# Minibinder designs against a GNAT family N-acetyltransferase

The target was a GNAT family N-acetyltransferase from Pseudomonadaceae.

Target sequence: MKARDAHQVWAVGAPDIQACACIQPLTDGNGHWLTSLFVDPTVRNQGLAGRLLSQMRLAVSGSIWLFCRPELADLYHHHGYQITGNLPESLASKLQRYRREKDLIALVNLG

Starting binder sequence: MKKVKIRLGKDMSEREKKSLAKLMAQGIFEDGENEVEIIMMFDENSEERYYVYKEGDEVIVEFL

Predicted complex (target, then binder):
Amino acid sequence: MKARDAHQVWAVGAPDIQACACIQPLTDGNGHWLTSLFVDPTVRNQGLAGRLLSQMRLAVSGSIWLFCRPELADLYHHHGYQITGNLPESLASKLQRYRREKDLIALVNLG
Amino acid sequence: MKKVKIRLGKDMSEREKKSLAKLMAQGIFEDGENEVEIIMMFDENSEERYYVYKEGDEVIVEFL
Repeated sequence: MKARDAHQVWAVGAPDIQACACIQPLTDGNGHWLTSLFVDPTVRNQGLAGRLLSQMRLAVSGSIWLFCRPELADLYHHHGYQITGNLPESLASKLQRYRREKDLIALVNLG
Repeated sequence: MKKVKIRLGKDMSEREKKSLAKLMAQGIFEDGENEVEIIMMFDENSEERYYVYKEGDEVIVEFL
């Protein structure tokens, strides 16, 4: 039996992985949810996050949604993301739950 | 304990998979977790499980 919530992984670097992110299609609309973007601290500021964001943008159609801390909004803006208050219901519920413990905003890349 | 299931889109060496599990876990640990199980699914009937946790300053990866 497959897990219904399995994420597709994007990674850069070999044989030692330097950056990764996950993406999965949303079940309640057209679009995808990007999560778990992480760059090895020792190689930050070399454009790896941007490479992943560009690769994932090209690989899927439709909106890509993500949550981040407000101070990261400018980073994502450079890659076509913008702050949004309109979310699919499933993501709105997740954001509300996460906000109980974290200062998060939602961003979207409409494509 | 947090579990993260991922689907691999290509063959990865054992070194690459261990490196990926470690990197993903480090990102999860920044969110406040101290351990995580990374489940890598290659096809419908193949999976590999990595238990990743912090011990002092080290991140330890165990193949389950």

All structures and effects on binding described here were predicted by computation, and none was measured experimentally.

## Design 1: K5R and S19V

In the starting binder's first strand, K5 lay against target A6 and shared a backbone hydrogen bond with target H7. In its first helix, S19 touched target D16 and I17 and hydrogen-bonded to the I17 backbone. Replacing both, as K5R and S19V, gave a large predicted loss, and the starting sequence remained the current lead.

The variant could not be placed on the target with confidence. Valine lacks serine's hydroxyl and its branched side chain suits a helix poorly, so S19V was a plausible cause, though it was not separated from K5R.

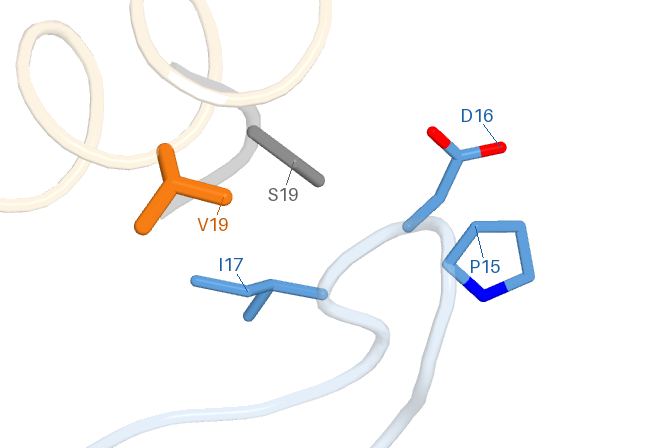
Binder S19V near target P15, D16 and I17, with the old side chain in gray, the new one in orange and target residues in blue. These views use one predicted model apiece and draw its polar contacts as dashes; the text goes by what most predictions agree on, which may be fewer bonds.

## Design 2: I6V and Q26M

Binder I6, in the first strand, rested on target V9, while Q26, in the first helix, rested on target F38. The replacements I6V and Q26M came out ahead in the prediction and were carried forward in a new lead.

Both positions kept their partners. Binder R7 gained a backbone hydrogen bond with target V9 and binder M12 reached target I17, while binder D31 stopped packing against target K102. The smaller valine may have let the strands pair more closely, and methionine offered the aromatic ring a less polar neighbor. Neither replacement could be credited alone.

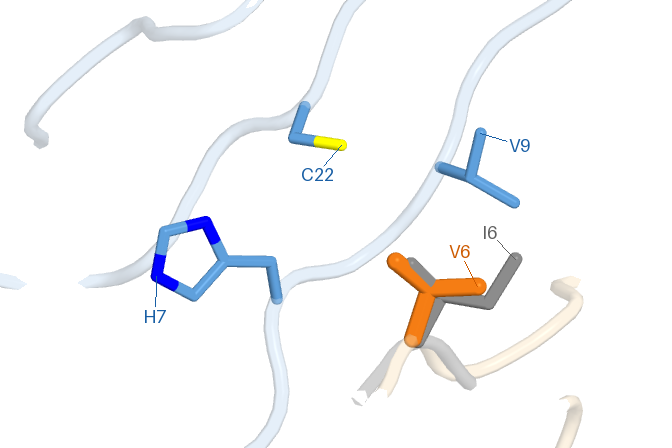
Binder I6V with target H7, V9 and C22.

## Design 3: M26E and M41P

This design introduced M26E where the binder met target F38, and M41P at a second-strand residue that touched target A3. The calculation disfavored the pair, and neither was kept.

E26 still touched F38, but P41 made no lasting contact, and binder S19 lost its contact with target D16. A charge beside the aromatic ring could have been costly, as could proline, which lacks the backbone NH used in strand pairing.

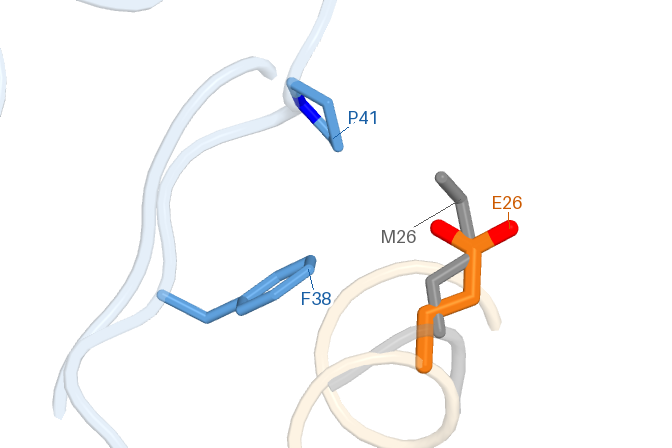
Binder M26E with target F38 and P41.

## Design 4: M26R

Binder M26, the neighbor of target F38, was next changed alone, to arginine. The result was a predicted loss relative to the current lead.

R26 also lay against F38, so the presence of a contact did not distinguish the two. Together with design 3, this suggested that the site suited methionine better than a charged side chain of either sign.

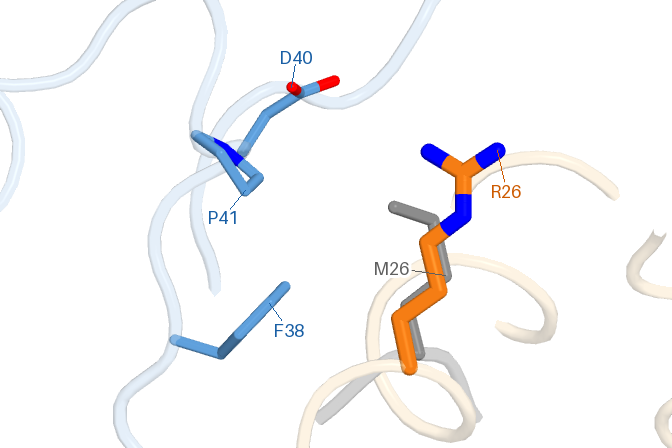
Binder M26R with target F38, D40 and P41.

## Design 5: R7Y and L20V

Binder R7 paired through its backbone with target H7 and V9 and also hydrogen-bonded to the backbone of target A3. Binder L20, in the first helix, sat against target V9, I17 and C20. With R7Y and L20V, the design fell far behind in the prediction and was set aside.

No reliable binding arrangement emerged. Tyrosine may have been unable to reproduce arginine's bond to A3, and the shorter valine may have left the hydrophobic patch underfilled. Their separate effects were unknown.

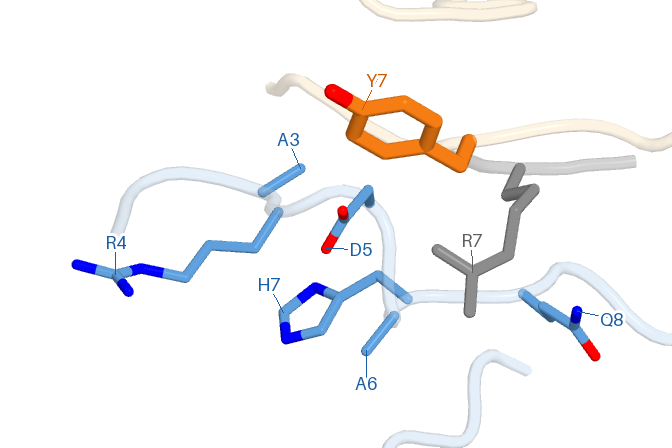
Binder R7Y with target A3, R4, D5, A6, H7 and Q8.

## Design 6: G9H

Binder G9, in the loop after the first strand, only grazed target Q8. The single replacement G9H produced a predicted gain and became part of the current lead.

H9 lay against target Q8 and W10 and formed a backbone hydrogen bond with target V9. Histidine apparently supplied a contact surface that glycine lacked while extending the pairing along the target strand. A less flexible loop may also have helped.

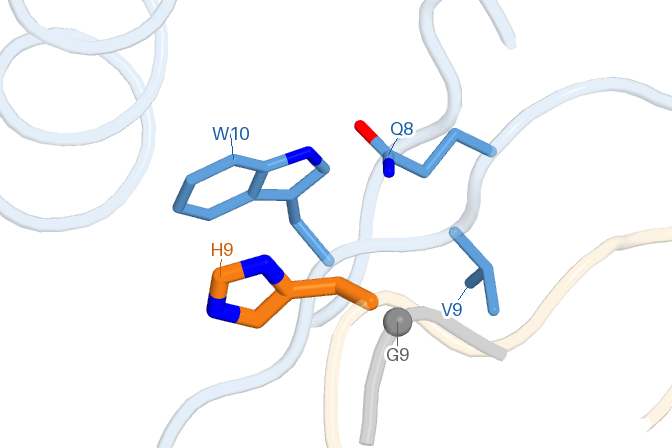
Binder G9H with target Q8, V9 and W10.

## Design 7: K10R and E58K

Binder K10, in the same loop, made marginal contact with target A11, and E58, in the fourth strand, had no persistent target partner. The combination of K10R and E58K was strongly disfavored by the calculation, leaving the lead unchanged.

The binder adopted a different position on the target, and neither new side chain made a stable contact. Direct contacts therefore did not explain the result. The charge reversal at position 58 was the more drastic chemical change and may have acted indirectly.

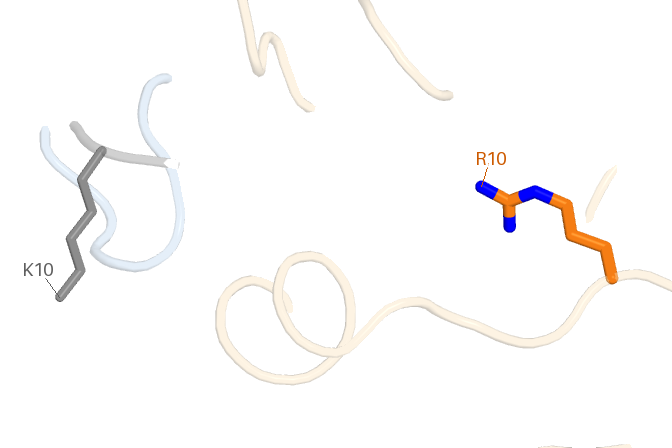
Binder K10R, with the lead superimposed on the variant and no target residue near enough to be drawn.

## Design 8: D57N and E58K

Neither binder D57, in a loop, nor the adjacent E58 was in regular contact with the target. D57N and E58K together led to a large predicted loss and were not retained.

The modelled complex was too uncertain for contacts to be assigned. E58K was common to this design and the previous one, which raised the possibility that the glutamate supported the binder's fold or charge balance. It was never tested alone.

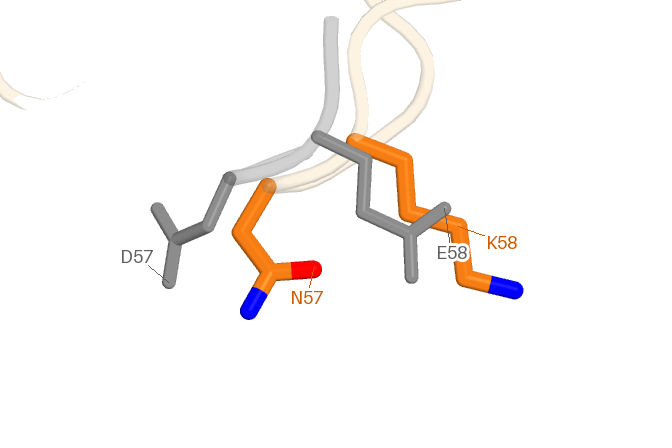
Binder D57N and E58K, with the variant superimposed on the lead's position and no target residue near enough to be drawn.

## Design 9: L23F and G27P

Binder L23 projected from the first helix into a site formed by target I17, Q18, A19, C20, F38 and D40. One turn along, G27 just brushed F38. The design carrying L23F and G27P came out far behind the current lead in the prediction.

F23 kept leucine's partners and added target V39, P27 met F38, and binder M41 touched target A3. However, binder E30 lost its salt bridge with target R44, and binder S19 lost contact with target D16. The bulky ring, the helix-breaking proline or both may have distorted the fit.

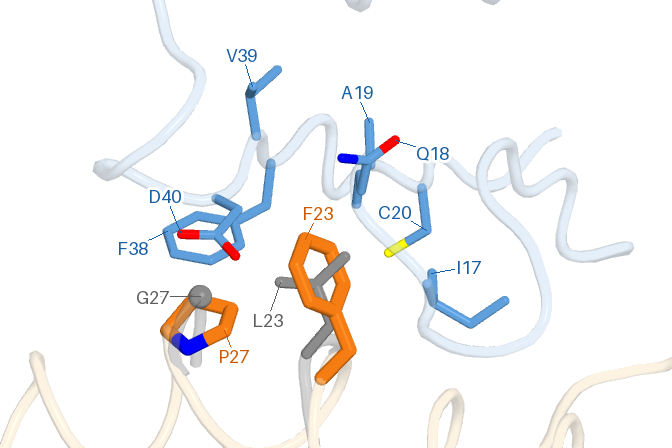
Binder L23F and G27P with target I17, Q18, A19, C20, F38, V39 and D40.

## Design 10: L23A and M24I

Here L23A shortened the binder side chain in that same site, and M24I changed a helix neighbor that lightly touched target V9 and C20. A large predicted loss followed, and both replacements were dropped.

A23 retained only target I17, C20 and F38. The binder shifted, with I24 meeting target V9 and C22 and forming a backbone hydrogen bond to target S36, and binder V4 reaching target H7. Binder R7 and H9 lost their backbone bonds to V9, and H9 left target W10. Alanine may have been too small to hold the helix in place, although M24I could also have driven the shift.

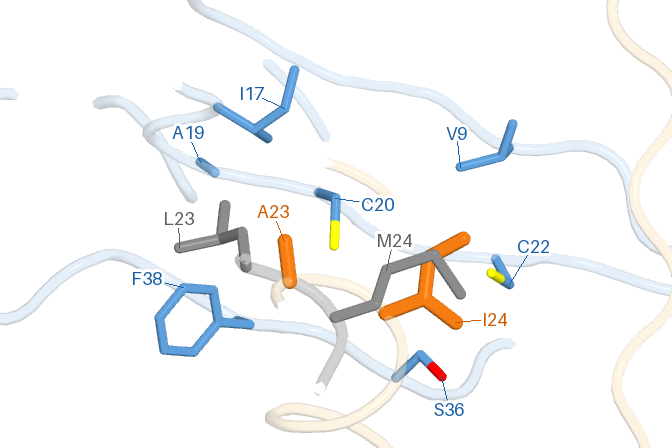
Binder L23A and M24I with target V9, I17, A19, C20, C22, S36 and F38.

## Design 11: M26L and E47D

M26L altered the binder residue resting on target F38, while E47D altered a third-strand residue with no consistent target contact. The calculation strongly disfavored this design, so the lead stood.

No trustworthy placement was obtained, which left the cause unresolved. Branched leucine may have fitted less well than flexible methionine, or aspartate, a poor strand former, may have weakened the fold. Keeping position 26 hydrophobic was not sufficient in this combination.

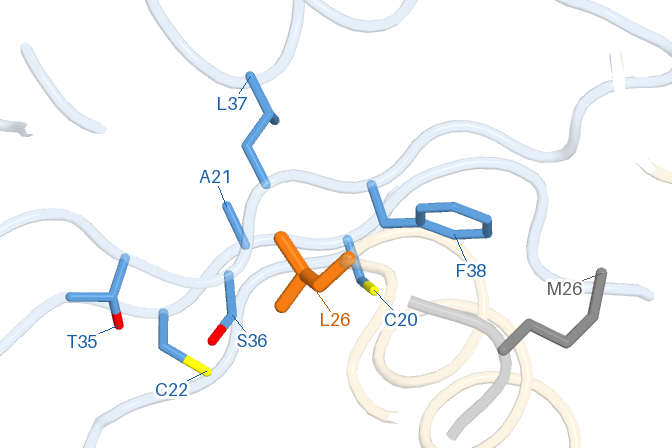
Binder M26L, with the variant superimposed on the lead's position, shown with target C20, A21, C22, T35, S36, L37 and F38.

## Design 12: K18R and M40I

Binder K18, in the first helix, and M40, in the second strand, both lacked lasting contacts with the target. K18R and M40I yielded a predicted gain, and the pair was carried forward in the current lead.

Neither new residue engaged the target, and binder M12 lost its contact with target I17, so the interface offered no explanation. Arginine suits helices and isoleucine suits strands, making a better-supported binder fold one possibility.

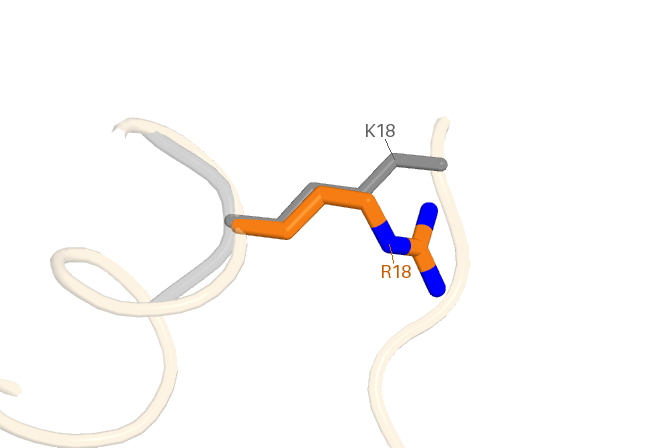
Binder K18R, with no target residue near enough to be drawn.

## Design 13: D31M

Binder D31, at the end of the first helix, formed a salt bridge with target K102. Its replacement, D31M, came out far behind in the prediction and was not adopted.

M31 packed against K102 and made a backbone hydrogen bond to it, but could not pair with its charge. Binder H9 also rearranged, leaving target Q8 while gaining contact with target A11 and a further bond to the V9 backbone. These additions apparently did not compensate for the missing salt bridge.

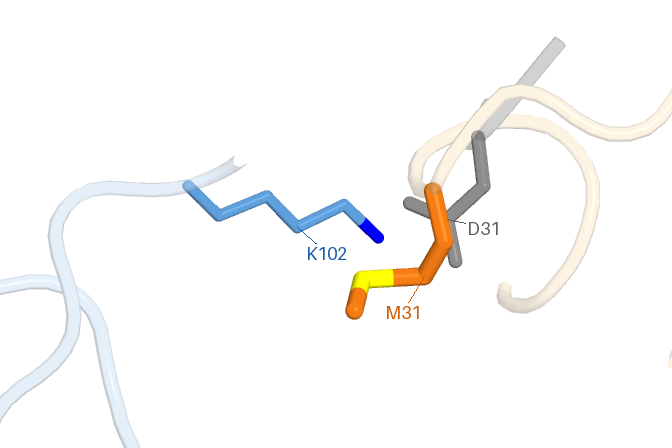
Binder D31M with target K102.

## Design 14: L8P

At the end of the binder's first strand, L8 made only glancing contact with target Q8 and V9. L8P came out about level in the prediction, and the lead was retained.

P8 settled against V9, and binder M12 and E16 both reached target I17, without a net advantage. Proline was probably tolerated because the strand gave way to a loop here, and the backbone bonds to the target came from the flanking residues.

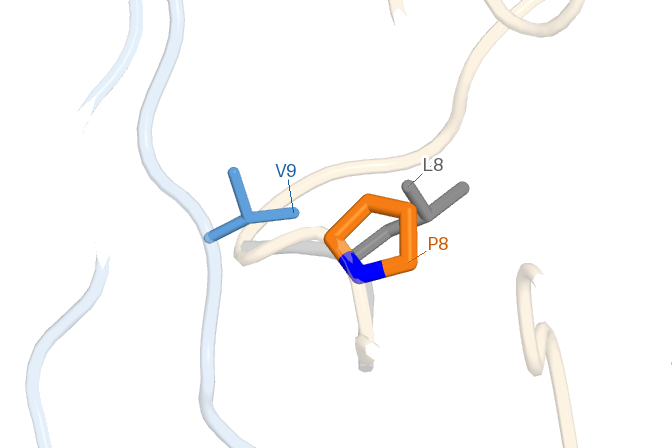
Binder L8P with target V9.

## Design 15: L23F

L23F was now tested alone, at the binder position surrounded by target I17, Q18, A19, C20, F38 and D40. It caused a large predicted loss, and leucine stayed.

F23 again added target V39 to these partners, but binder S19 no longer packed against I17, nor binder L20 against C20. The ring was probably too bulky and eased its neighbors away from the target. Phenylalanine was thus unfavorable even without the proline of design 9.

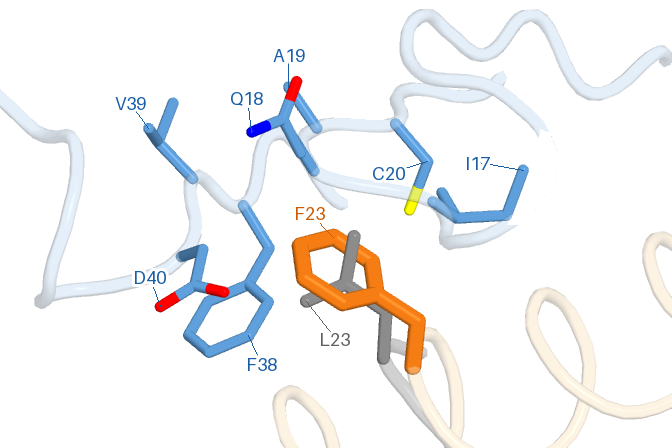
Binder L23F with target I17, Q18, A19, C20, F38, V39 and D40.

## Design 16: L23M

The same binder leucine, seated between target I17 and F38, was replaced by methionine. The calculation showed no clear preference, so L23M was not carried forward.

M23 kept all of leucine's partners except target A19, and binder L20 lost contact with target C20. Methionine is close to leucine in volume and can adapt its shape, which probably explained why it was accommodated when phenylalanine was not.

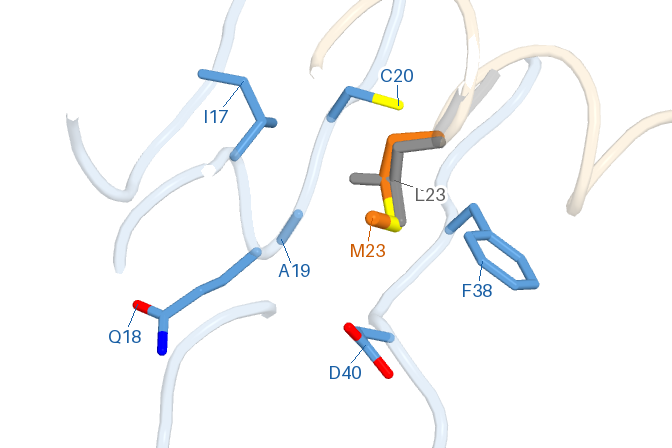
Binder L23M with target I17, Q18, A19, C20, F38 and D40.

## Design 17: K10R and S13T

Two binder loop residues were changed: K10, which skimmed target A11, and S13, which had no regular target partner. K10R with S13T left predicted binding essentially unchanged, and the lead stayed in place.

R10 brushed target A11, G13 and I17, T13 remained uninvolved, and binder E16 gained contact with I17. These conservative replacements seemed to matter little at the rim of the interface. The tolerance of K10R here pointed further toward E58K as the problem in design 7.

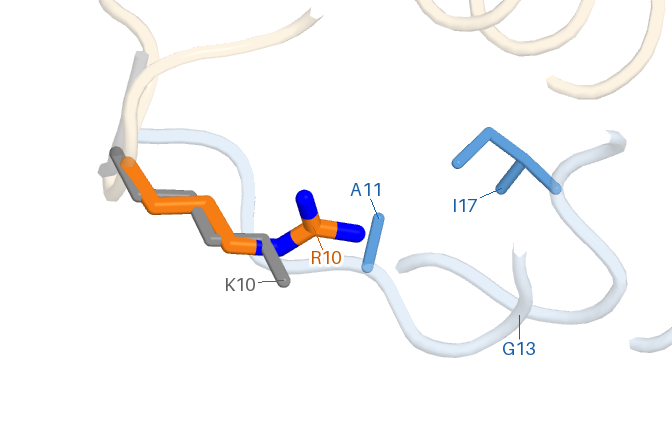
Binder K10R with target A11, G13 and I17.

## Design 18: L8P and K10R

This design combined L8P and K10R, at binder positions that had lightly touched target Q8 and V9, and target A11, respectively. There was neither a clear predicted gain nor a loss, and the pair was not kept.

P8 rested on V9, R10 grazed A11 and I17, and binder E16 again met I17. As in designs 14 and 17, small additions at the periphery appeared to bring no benefit.

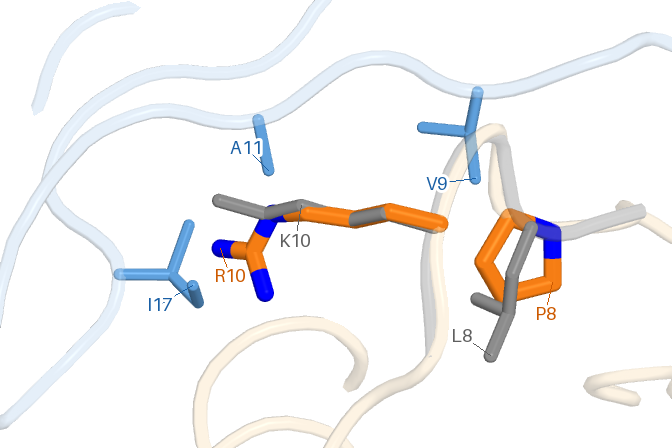
Binder L8P and K10R with target V9, A11 and I17.

## Design 19: H9F and D43F

Binder H9 lay against target Q8 and W10 and shared a backbone hydrogen bond with target V9, whereas D43, in the second strand, made no sustained contact. With H9F and D43F, the design came out behind in the prediction.

F9 kept the Q8 and W10 contacts but lost the backbone bond, and F43 found no target partner. The larger, nonpolar ring may have pulled the loop out of pairing, although a hydrophobic residue at position 43 could also have contributed.

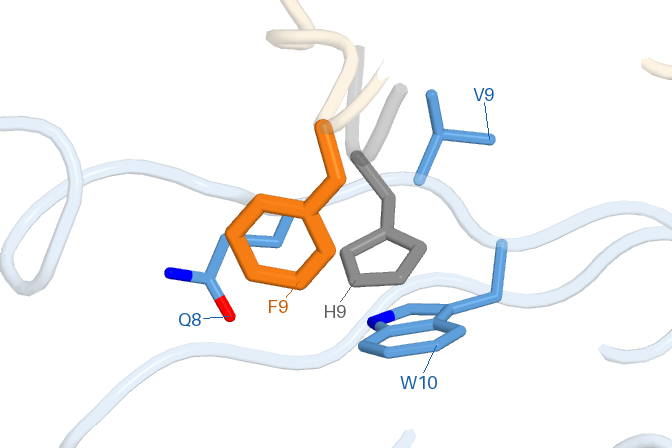
Binder H9F with target Q8, V9 and W10.

## Final design and preferences of the target

Design 12 was the best overall, carrying I6V, G9H, K18R, Q26M and M40I. It came out far ahead of the starting binder in the prediction, with a confidently modelled interface.

Final binder sequence: MKKVKVRLHKDMSEREKRSLAKLMAMGIFEDGENEVEIIIMFDENSEERYYVYKEGDEVIVEFL

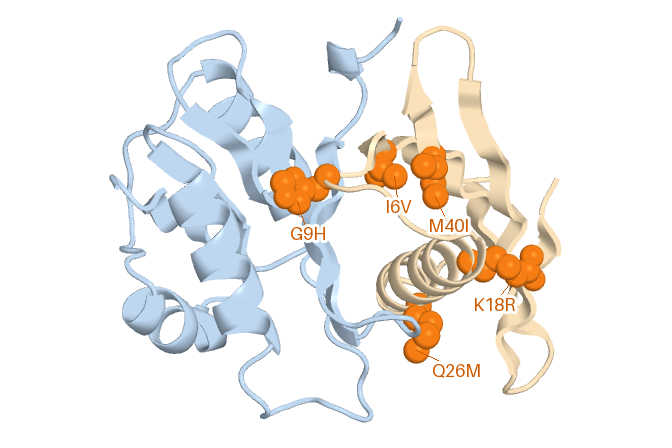
The final complex, with the target in pale blue, the binder in pale orange and side chains that differ from the start as orange spheres.

The predictions favored a binder that paired a strand with the target and laid a helix alongside it. Binder R7 and H9 supplied the backbone bonds to target H7 and V9, with V6 packing beside them. Histidine at position 9, against target Q8 and W10, was clearly preferred to glycine.

On the helix, the calculations favored leucine or methionine at position 23, between target I17 and F38, and methionine over arginine at position 26, on F38. Binder L20 covered target V9, I17 and C20, and S19 bonded to the I17 backbone, though neither was varied alone. Acidic residues completed the modelled interface: E30 paired with target R44, and D31 with target K102, where methionine was a poor substitute.

The clearest changes to avoid were phenylalanine at binder position 23, arginine at 26 and loss of the acid at 31. Alanine at 23, proline at 27 and lysine at 58 appeared only in strongly disfavored combinations and remained suspect. Positions 8, 10 and 13 accepted the replacements tried on the final lead without predicted benefit. Throughout, added contacts seemed to count for less than a close fit that preserved the strand pairing and salt bridges.